An aspartate sits at the edge of this site, placing a negative charge beside a hydrophobic patch of phenylalanine, leucine and methionine. The target is an HTH luxR-type domain-containing protein from Actinomycetes, possibly just one domain of it.

Target sequence: MRPRHHDPLARLTPREREVLESMAQGLTNQAIAAALTVSERAVEKHIGNIFTKLDLPPSDTHHRRVSAVLRLKG

Starting minibinder, 77 residues: SREEFERAMREFARYATPAQQRNLVGNLRGYYLWLRRRARRRGEPLSEEEALRELSDFIELMLSFVLERRRREAAAQ

Predicted structure:
Amino acid sequence: MRPRHHDPLARLTPREREVLESMAQGLTNQAIAAALTVSERAVEKHIGNIFTKLDLPPSDTHHRRVSAVLRLKG
Amino acid sequence: SREEFERAMREFARYATPAQQRNLVGNLRGYYLWLRRRARRRGEPLSEEEALRELSDFIELMLSFVLERRRREAAAQ
Repeated sequence: MRPRHHDPLARLTPREREVLESMAQGLTNQAIAAALTVSERAVEKHIGNIFTKLDLPPSDTHHRRVSAVLRLKG
Repeated sequence: SREEFERAMREFARYATPAQQRNLVGNLRGYYLWLRRRARRRGEPLSEEEALRELSDFIELMLSFVLERRRREAAAQ
């Protein structure tokens, strides 16, 4: 049985998921804006929010990079 | 590494339409510029290795959508 991976898409709103999927399918920002009946600037804002959410660390929001350095046990 | 990035790009190109390939290039540039702006805002340098890792992960995510759509279209026939 295949284990379920952590779903990074769970943090996205439904609109953000629509935008991300449209990007992957080859729609330009202009085409996305037209399909969703919003401005291109609104699409750009959604994309920025998507990037922020894709870049988020797993759980602890106050983790420092010190832990990564301390993991260099040789 | 650059090799992992180039491999991910080649894999995407194997399954993607020309429109999806063109959009991937633009989206990679957009994400890379976003990462650079983030580094400037936080005063944290963006290493080449980190950038390549992030871009490779992004390509794999985009490929997952391309493959999922191909699977749905095949099942609908």

All structures and binding outcomes here are computed, not measured. The binder's second helix runs past target Q25, G26, M23 and F51 to that aspartate, D55, while its third helix covers target L9, L20, A24 and L54. Each mutant is made from, and compared with, the template: the best design so far.

## Position 27

Binder N27, in helix 2, rests on target M23. Does N27→Y damage the interface?

No, it is predicted to benefit binding, and this mutant becomes the template. The tyrosine keeps that contact and hydrogen-bonds to target N29 and the backbone of target L27 and N29. Its longer reach probably helps.

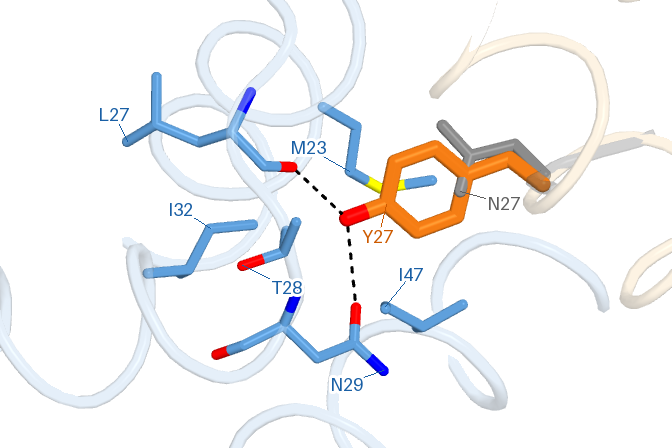
N27→Y near target M23, L27 and N29, with the old side chain gray, the new one orange and target residues blue. Throughout, dashed lines are the polar contacts of just the one model drawn; only those that persist from model to model count as bonds in the text.

## Position 34

Binder W34 lies against target F51, T52 and D55. Would ordering W34→Q give me a better binder?

Yes, a better one by prediction, so the substitution is kept. Glutamine still meets target F51 and T52 and hydrogen-bonds to D55, while binder Y31 gains a bond to the target L54 backbone. An amide may suit this polar edge better than a bulky ring.

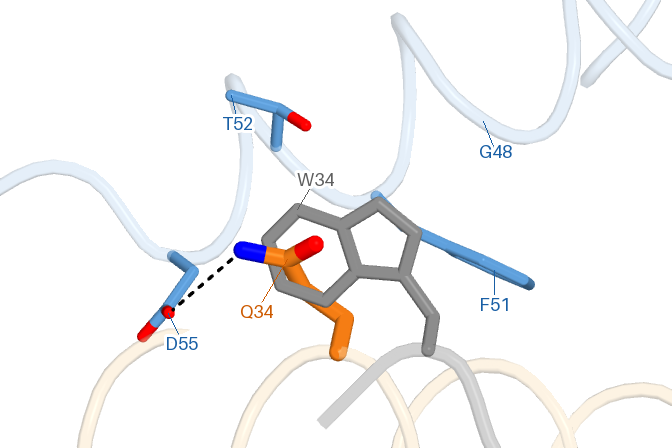
W34→Q beside target F51, T52 and D55.

## Position 38

Binder R38 forms a salt bridge with target D55. Is R38→Y an upgrade?

No, it's a predicted downgrade. Tyrosine only grazes the aspartate, and binder Y31 loses its backbone bond. Removing a positive charge near the acid is the likely cost.

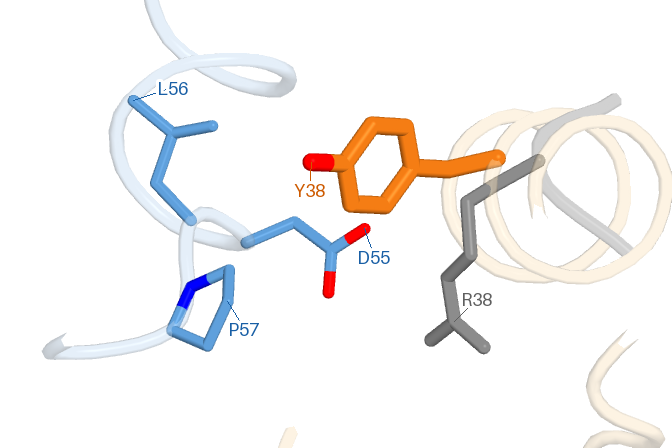
R38→Y near target D55, L56 and P57.

## Positions 23, 31, 34 and 65

Binder N23 bonds to the target backbone at G26 and L27, binder Y31 and Q34 flank target F51, and binder F65 covers target L9, L20, E21 and A24. Do N23→W, Y31→L, Q34→L and F65→V together harm the interface?

Yes, predicted binding suffers greatly. No reliable bound arrangement emerges, so new contacts are unknown. Lost hydrogen bonds may contribute, but no single substitution can be blamed.

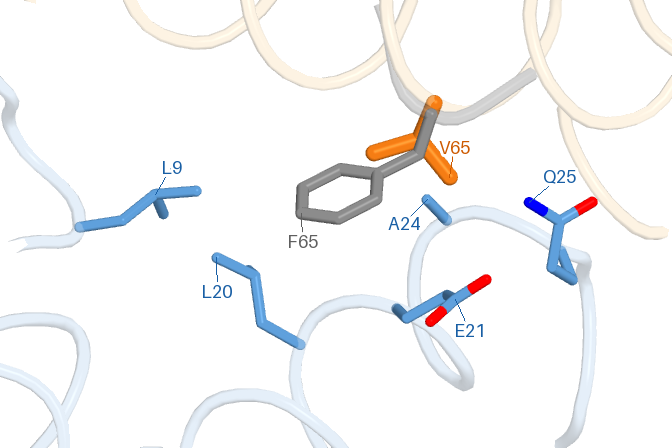
F65→V, overlaid on the template's pose, near target L9, L20 and A24.

## Position 65

Binder F65 covers that same patch from helix 3 and has a backbone hydrogen bond with target Q25. Would F65→L be a better binder to order?

No, the prediction is an equivalent one, and the template stays. Leucine retains target L20, E21 and A24 but loses L9 and the bond. An aromatic ring appears optional here.

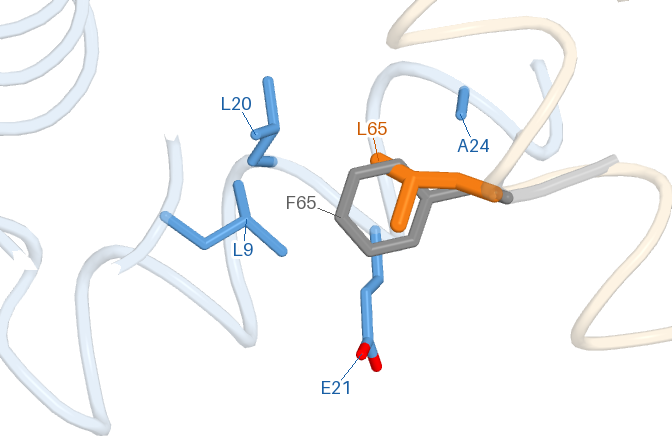
F65→L against target L9, L20, E21 and A24.

## Positions 31, 35, 66 and 72

Binder Y31 contacts target F51 and L54, and binder L35 meets target D55. Binder V66 skims target A24 and Q25, as binder R72 does target E21. Are Y31→H, L35→M, V66→I and R72→K an upgrade?

No, they're a large computed downgrade. Histidine keeps only target F51, the other new residues make little or no contact, and binder N23 and Y27 lose contacts too. A loosened helix 2 seems plausible, though the substitutions' effects cannot be separated.

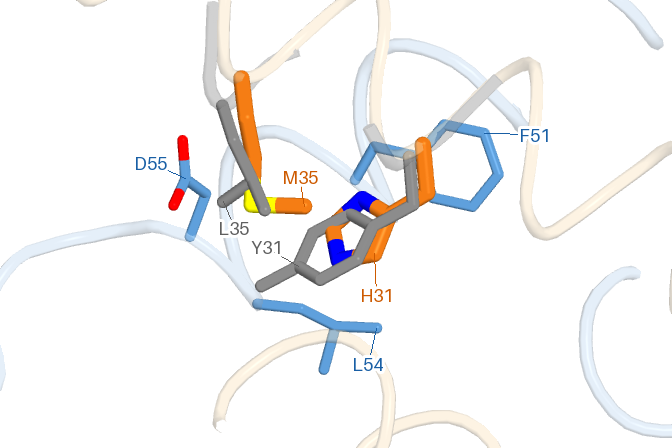
Y31→H and L35→M near target F51, L54 and D55.

## Position 20

Binder Q20 hydrogen-bonds to both the side chain and backbone of target Q25. Does Q20→A damage the interface?

Yes, binding is expected to suffer. Alanine hardly reaches the target, and binder N23 and Y27 lose some packing. The glutamine probably pins this end of helix 2.

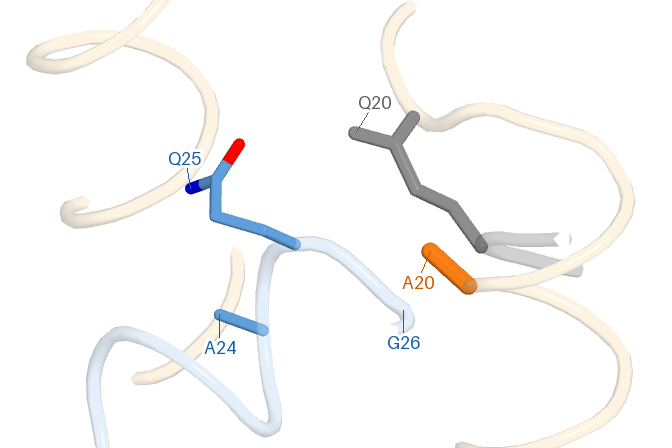
Q20→A beside target A24, Q25 and G26.

## Positions 23, 31, 35 and 38

Binder N23 holds the target loop at G26 and L27, binder Y31 meets target F51 and L54, and binder L35 and R38 touch target D55. Would combining N23→Y, Y31→V, L35→F and R38→A give me a better binder?

No, a far worse one is predicted, with no trustworthy placement on the target. Removing several polar contacts at once may be responsible.

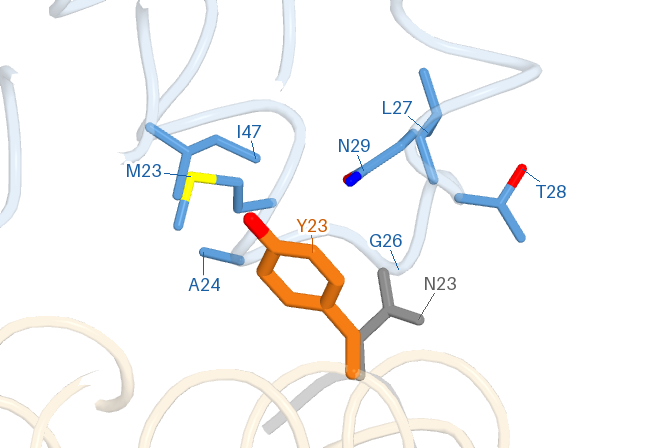
N23→Y, overlaid on the template's pose, near target G26, L27 and T28.

## Position 62

Binder M62 nestles against target L20, M23 and A24. Is M62→R an upgrade over the template?

No, it's a steep predicted downgrade, and the binder finds no convincing pose. This hydrophobic patch probably cannot accommodate a buried charge.

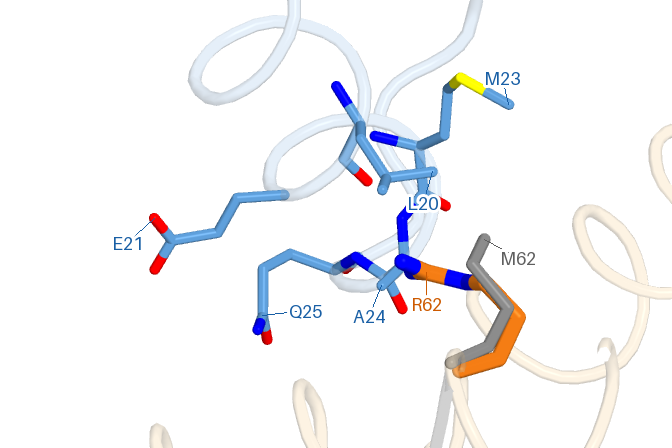
M62→R, overlaid on the template's pose, near target L20, M23 and A24.

## Position 31

Binder Y31 lies on target F51 and L54 and bonds to the latter's backbone. Does Y31→F, which removes just the hydroxyl, hurt the interface?

Yes, modelled binding suffers badly. Phenylalanine touches both residues, but the bond disappears and the binder shifts. The hydroxyl seems to help position this template.

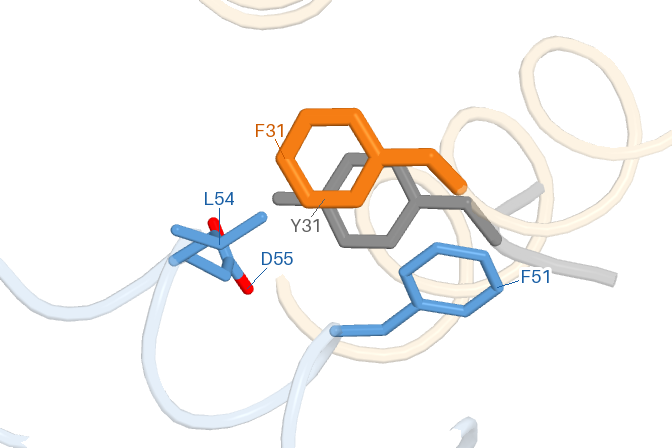
Y31→F beside target F51, L54 and D55.

## Positions 48, 50, 54 and 61

In binder helix 3, E48 and E50 lack steady contacts, E54 puts a negative charge near target D55, and binder L61 touches target L9 and L54. Would ordering E48→R, E50→R, E54→R and L61→I get me a better binder?

Yes, a better one is predicted, and all four enter the template. Binder R50 and R54 form salt bridges with target D55, binder I61 meets target P8 and L9, and binder R48 stays unengaged. Binder Q34 now bonds to target T52 and the G48 backbone.

Turning repulsion into attraction is a likely reason, though no substitution is tested alone. Binder Y31 also loses its contacts with target L54, so that backbone bond is evidently not always required.

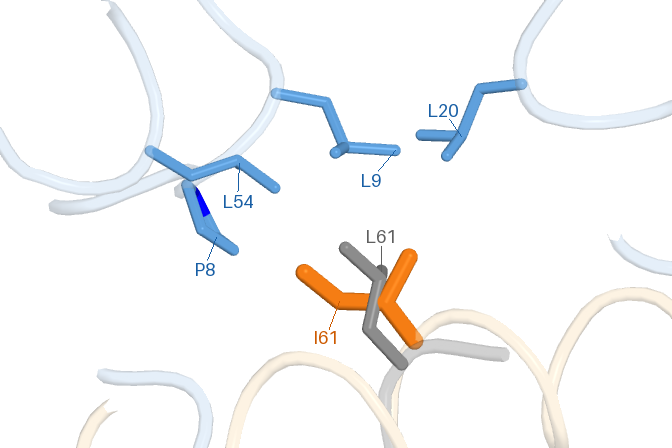
L61→I among target P8, L9, L20 and L54.

## Position 23

Binder N23 hydrogen-bonds to the target backbone at G26 and L27. Is N23→Y alone an upgrade?

No, it's a computed downgrade. Tyrosine leans on target G26 and T28 but makes neither bond. Packing apparently cannot replace a small amide matched to exposed backbone.

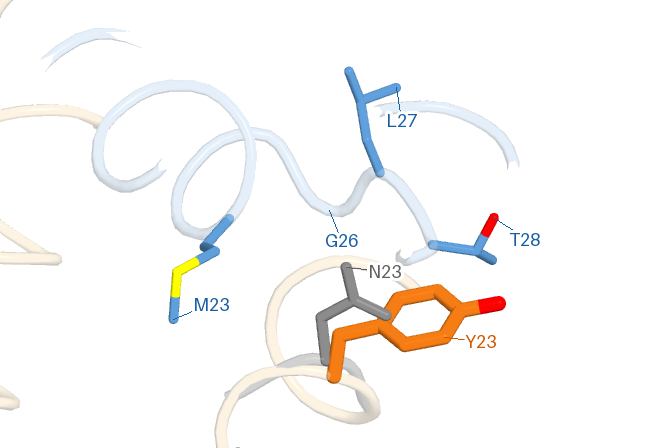
N23→Y along target G26, L27 and T28.

## Positions 27, 31, 34 and 54

Binder Y27 contacts target M23, N29 and I47; binder Y31 touches target F51; binder Q34 meets target G48, F51 and T52; and binder R54 pairs with target D55. Do Y27→F, Y31→L, Q34→F and R54→T damage the interface?

Yes, predicted binding falls sharply. Each new residue still touches the target, but the hydrogen bonds and salt bridge at these positions vanish. That combined loss may explain the drop.

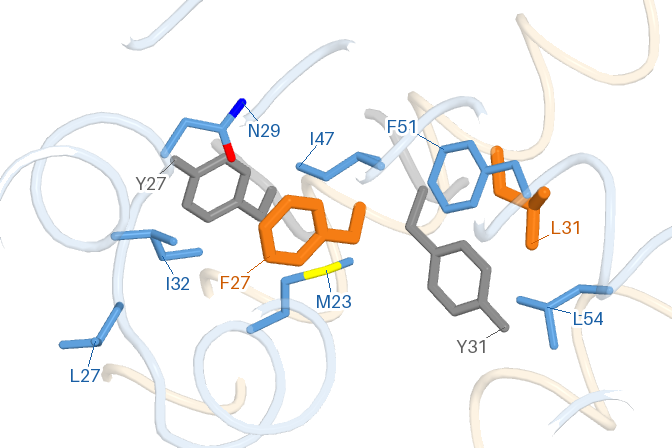
Y27→F and Y31→L near target M23, N29, I47 and F51.

## Position 72

Binder R72 only brushes target E21. Would R72→L give me a better binder?

No, an equivalent one is expected, and it is not adopted. Leucine makes no lasting contact, suggesting that this position is peripheral.

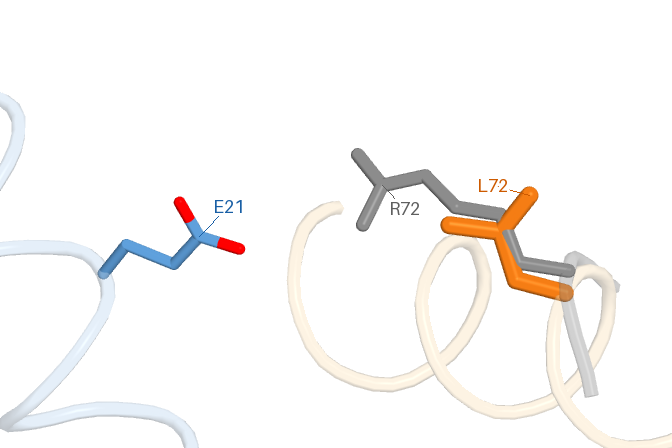
R72→L near target E21.

## Position 31 again

Binder Y31 now rests on target F51 alone. Is Y31→W an upgrade?

No, it's a major predicted downgrade. Tryptophan adds contacts with target L54 and D55, but binder L35 and R50 lose theirs with that aspartate, and binder Q34 loses its bond to target G48. The larger ring probably disturbs its neighbours.

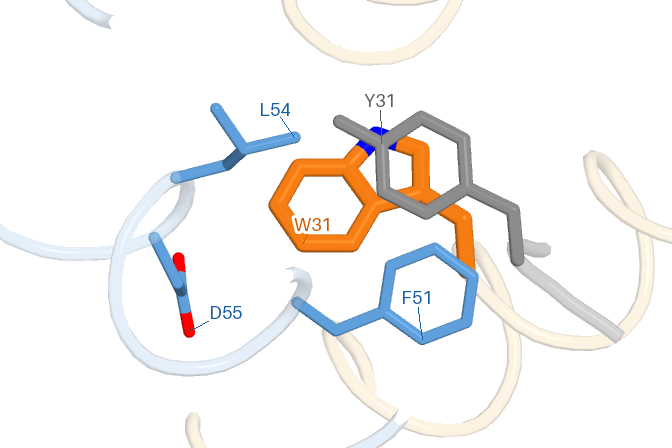
Y31→W against target F51, L54 and D55.

## The hydroxyl at position 27

Binder Y27 lies against target M23 and I47 and hydrogen-bonds to target N29. Does Y27→F alone harm the interface?

No, binding is predicted to hold, and the template is unchanged. Phenylalanine keeps both packing contacts, so the hydrogen bond looks dispensable.

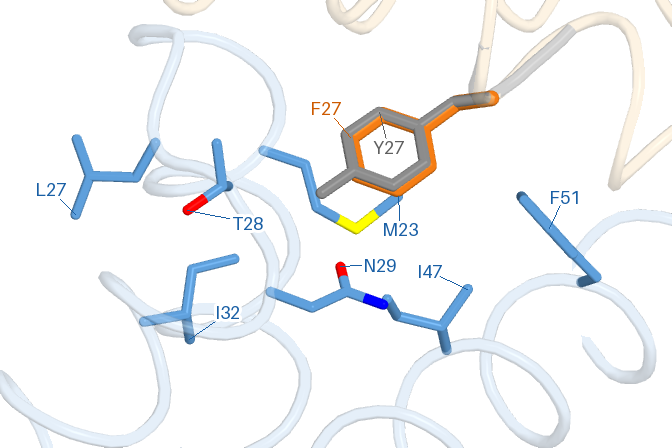
Y27→F near target M23, N29 and I47.

## The ring at position 27

The ring of binder Y27 spans target M23 and I47. Would ordering Y27→K improve on what I have?

No, it gives an equivalent binder by prediction, so tyrosine stays. Lysine loses target I47 but touches M23 and bonds to N29. A long side chain seems able to manage with either the extra packing or the bond.

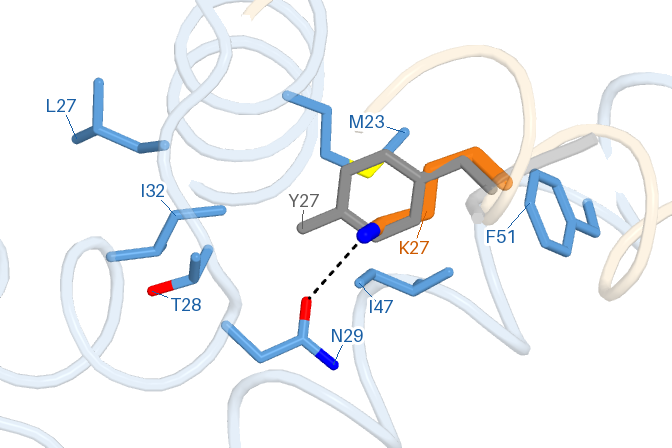
Y27→K near target M23, N29 and I47.

## Position 38 again

Binder R38 still forms a salt bridge with target D55. Is R38→K an upgrade?

No, it's a predicted sideways move and is not kept. Lysine trades the bridge for a hydrogen bond to target T52. Retaining the charge may suffice, especially with binder R50 and R54 near the aspartate.

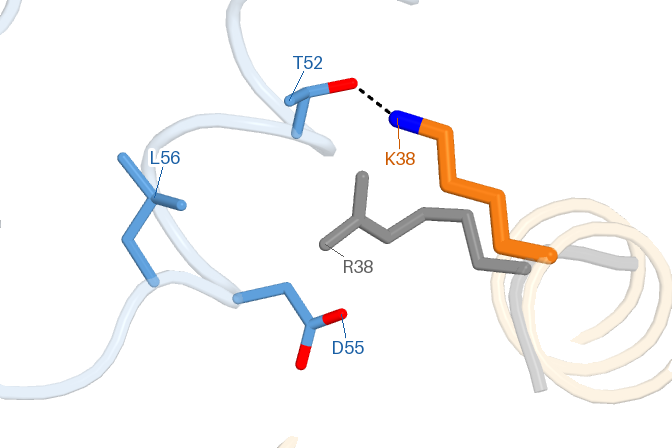
R38→K beside target T52, D55 and L56.

## What does this target want from a binder?

The best design carries N27→Y, W34→Q, E48→R, E50→R, E54→R and L61→I. Its predicted binding is far better than the starting design's, and its interface is modelled with confidence.

Final sequence: SREEFERAMREFARYATPAQQRNLVGYLRGYYLQLRRRARRRGEPLSRERALRRLSDFIEIMLSFVLERRRREAAAQ

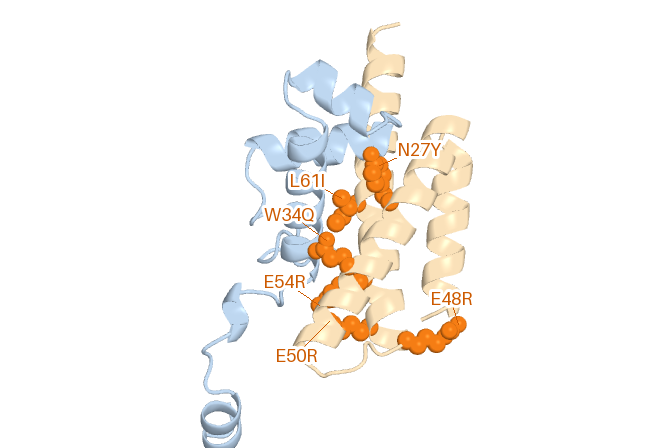
The final complex, with the target pale blue, the binder pale orange and side chains that differ from the start as orange spheres.

The predictions favor a hydrophobic centre with polar anchors at both ends. In the centre, binder F58, I61, M62 and F65 cover the target's nonpolar surface, with leucine equally acceptable at 65. Binder position 27 suits a long side chain, whether tyrosine, phenylalanine or lysine. Position 31 is stricter: tyrosine fares far better there than phenylalanine or tryptophan.

At one end, the predictions favor amides at binder 20 and 23, bonding to target Q25 and the adjoining loop. At the other, they favor glutamine at binder 34 and positive charge around target D55, supplied by binder 38, 50 and 54, though the last two arrive only as part of a group.

They argue against a charge at binder 62, a shortened side chain at 20, and aromatic rings in place of the polar contacts at 23, 34 and 38.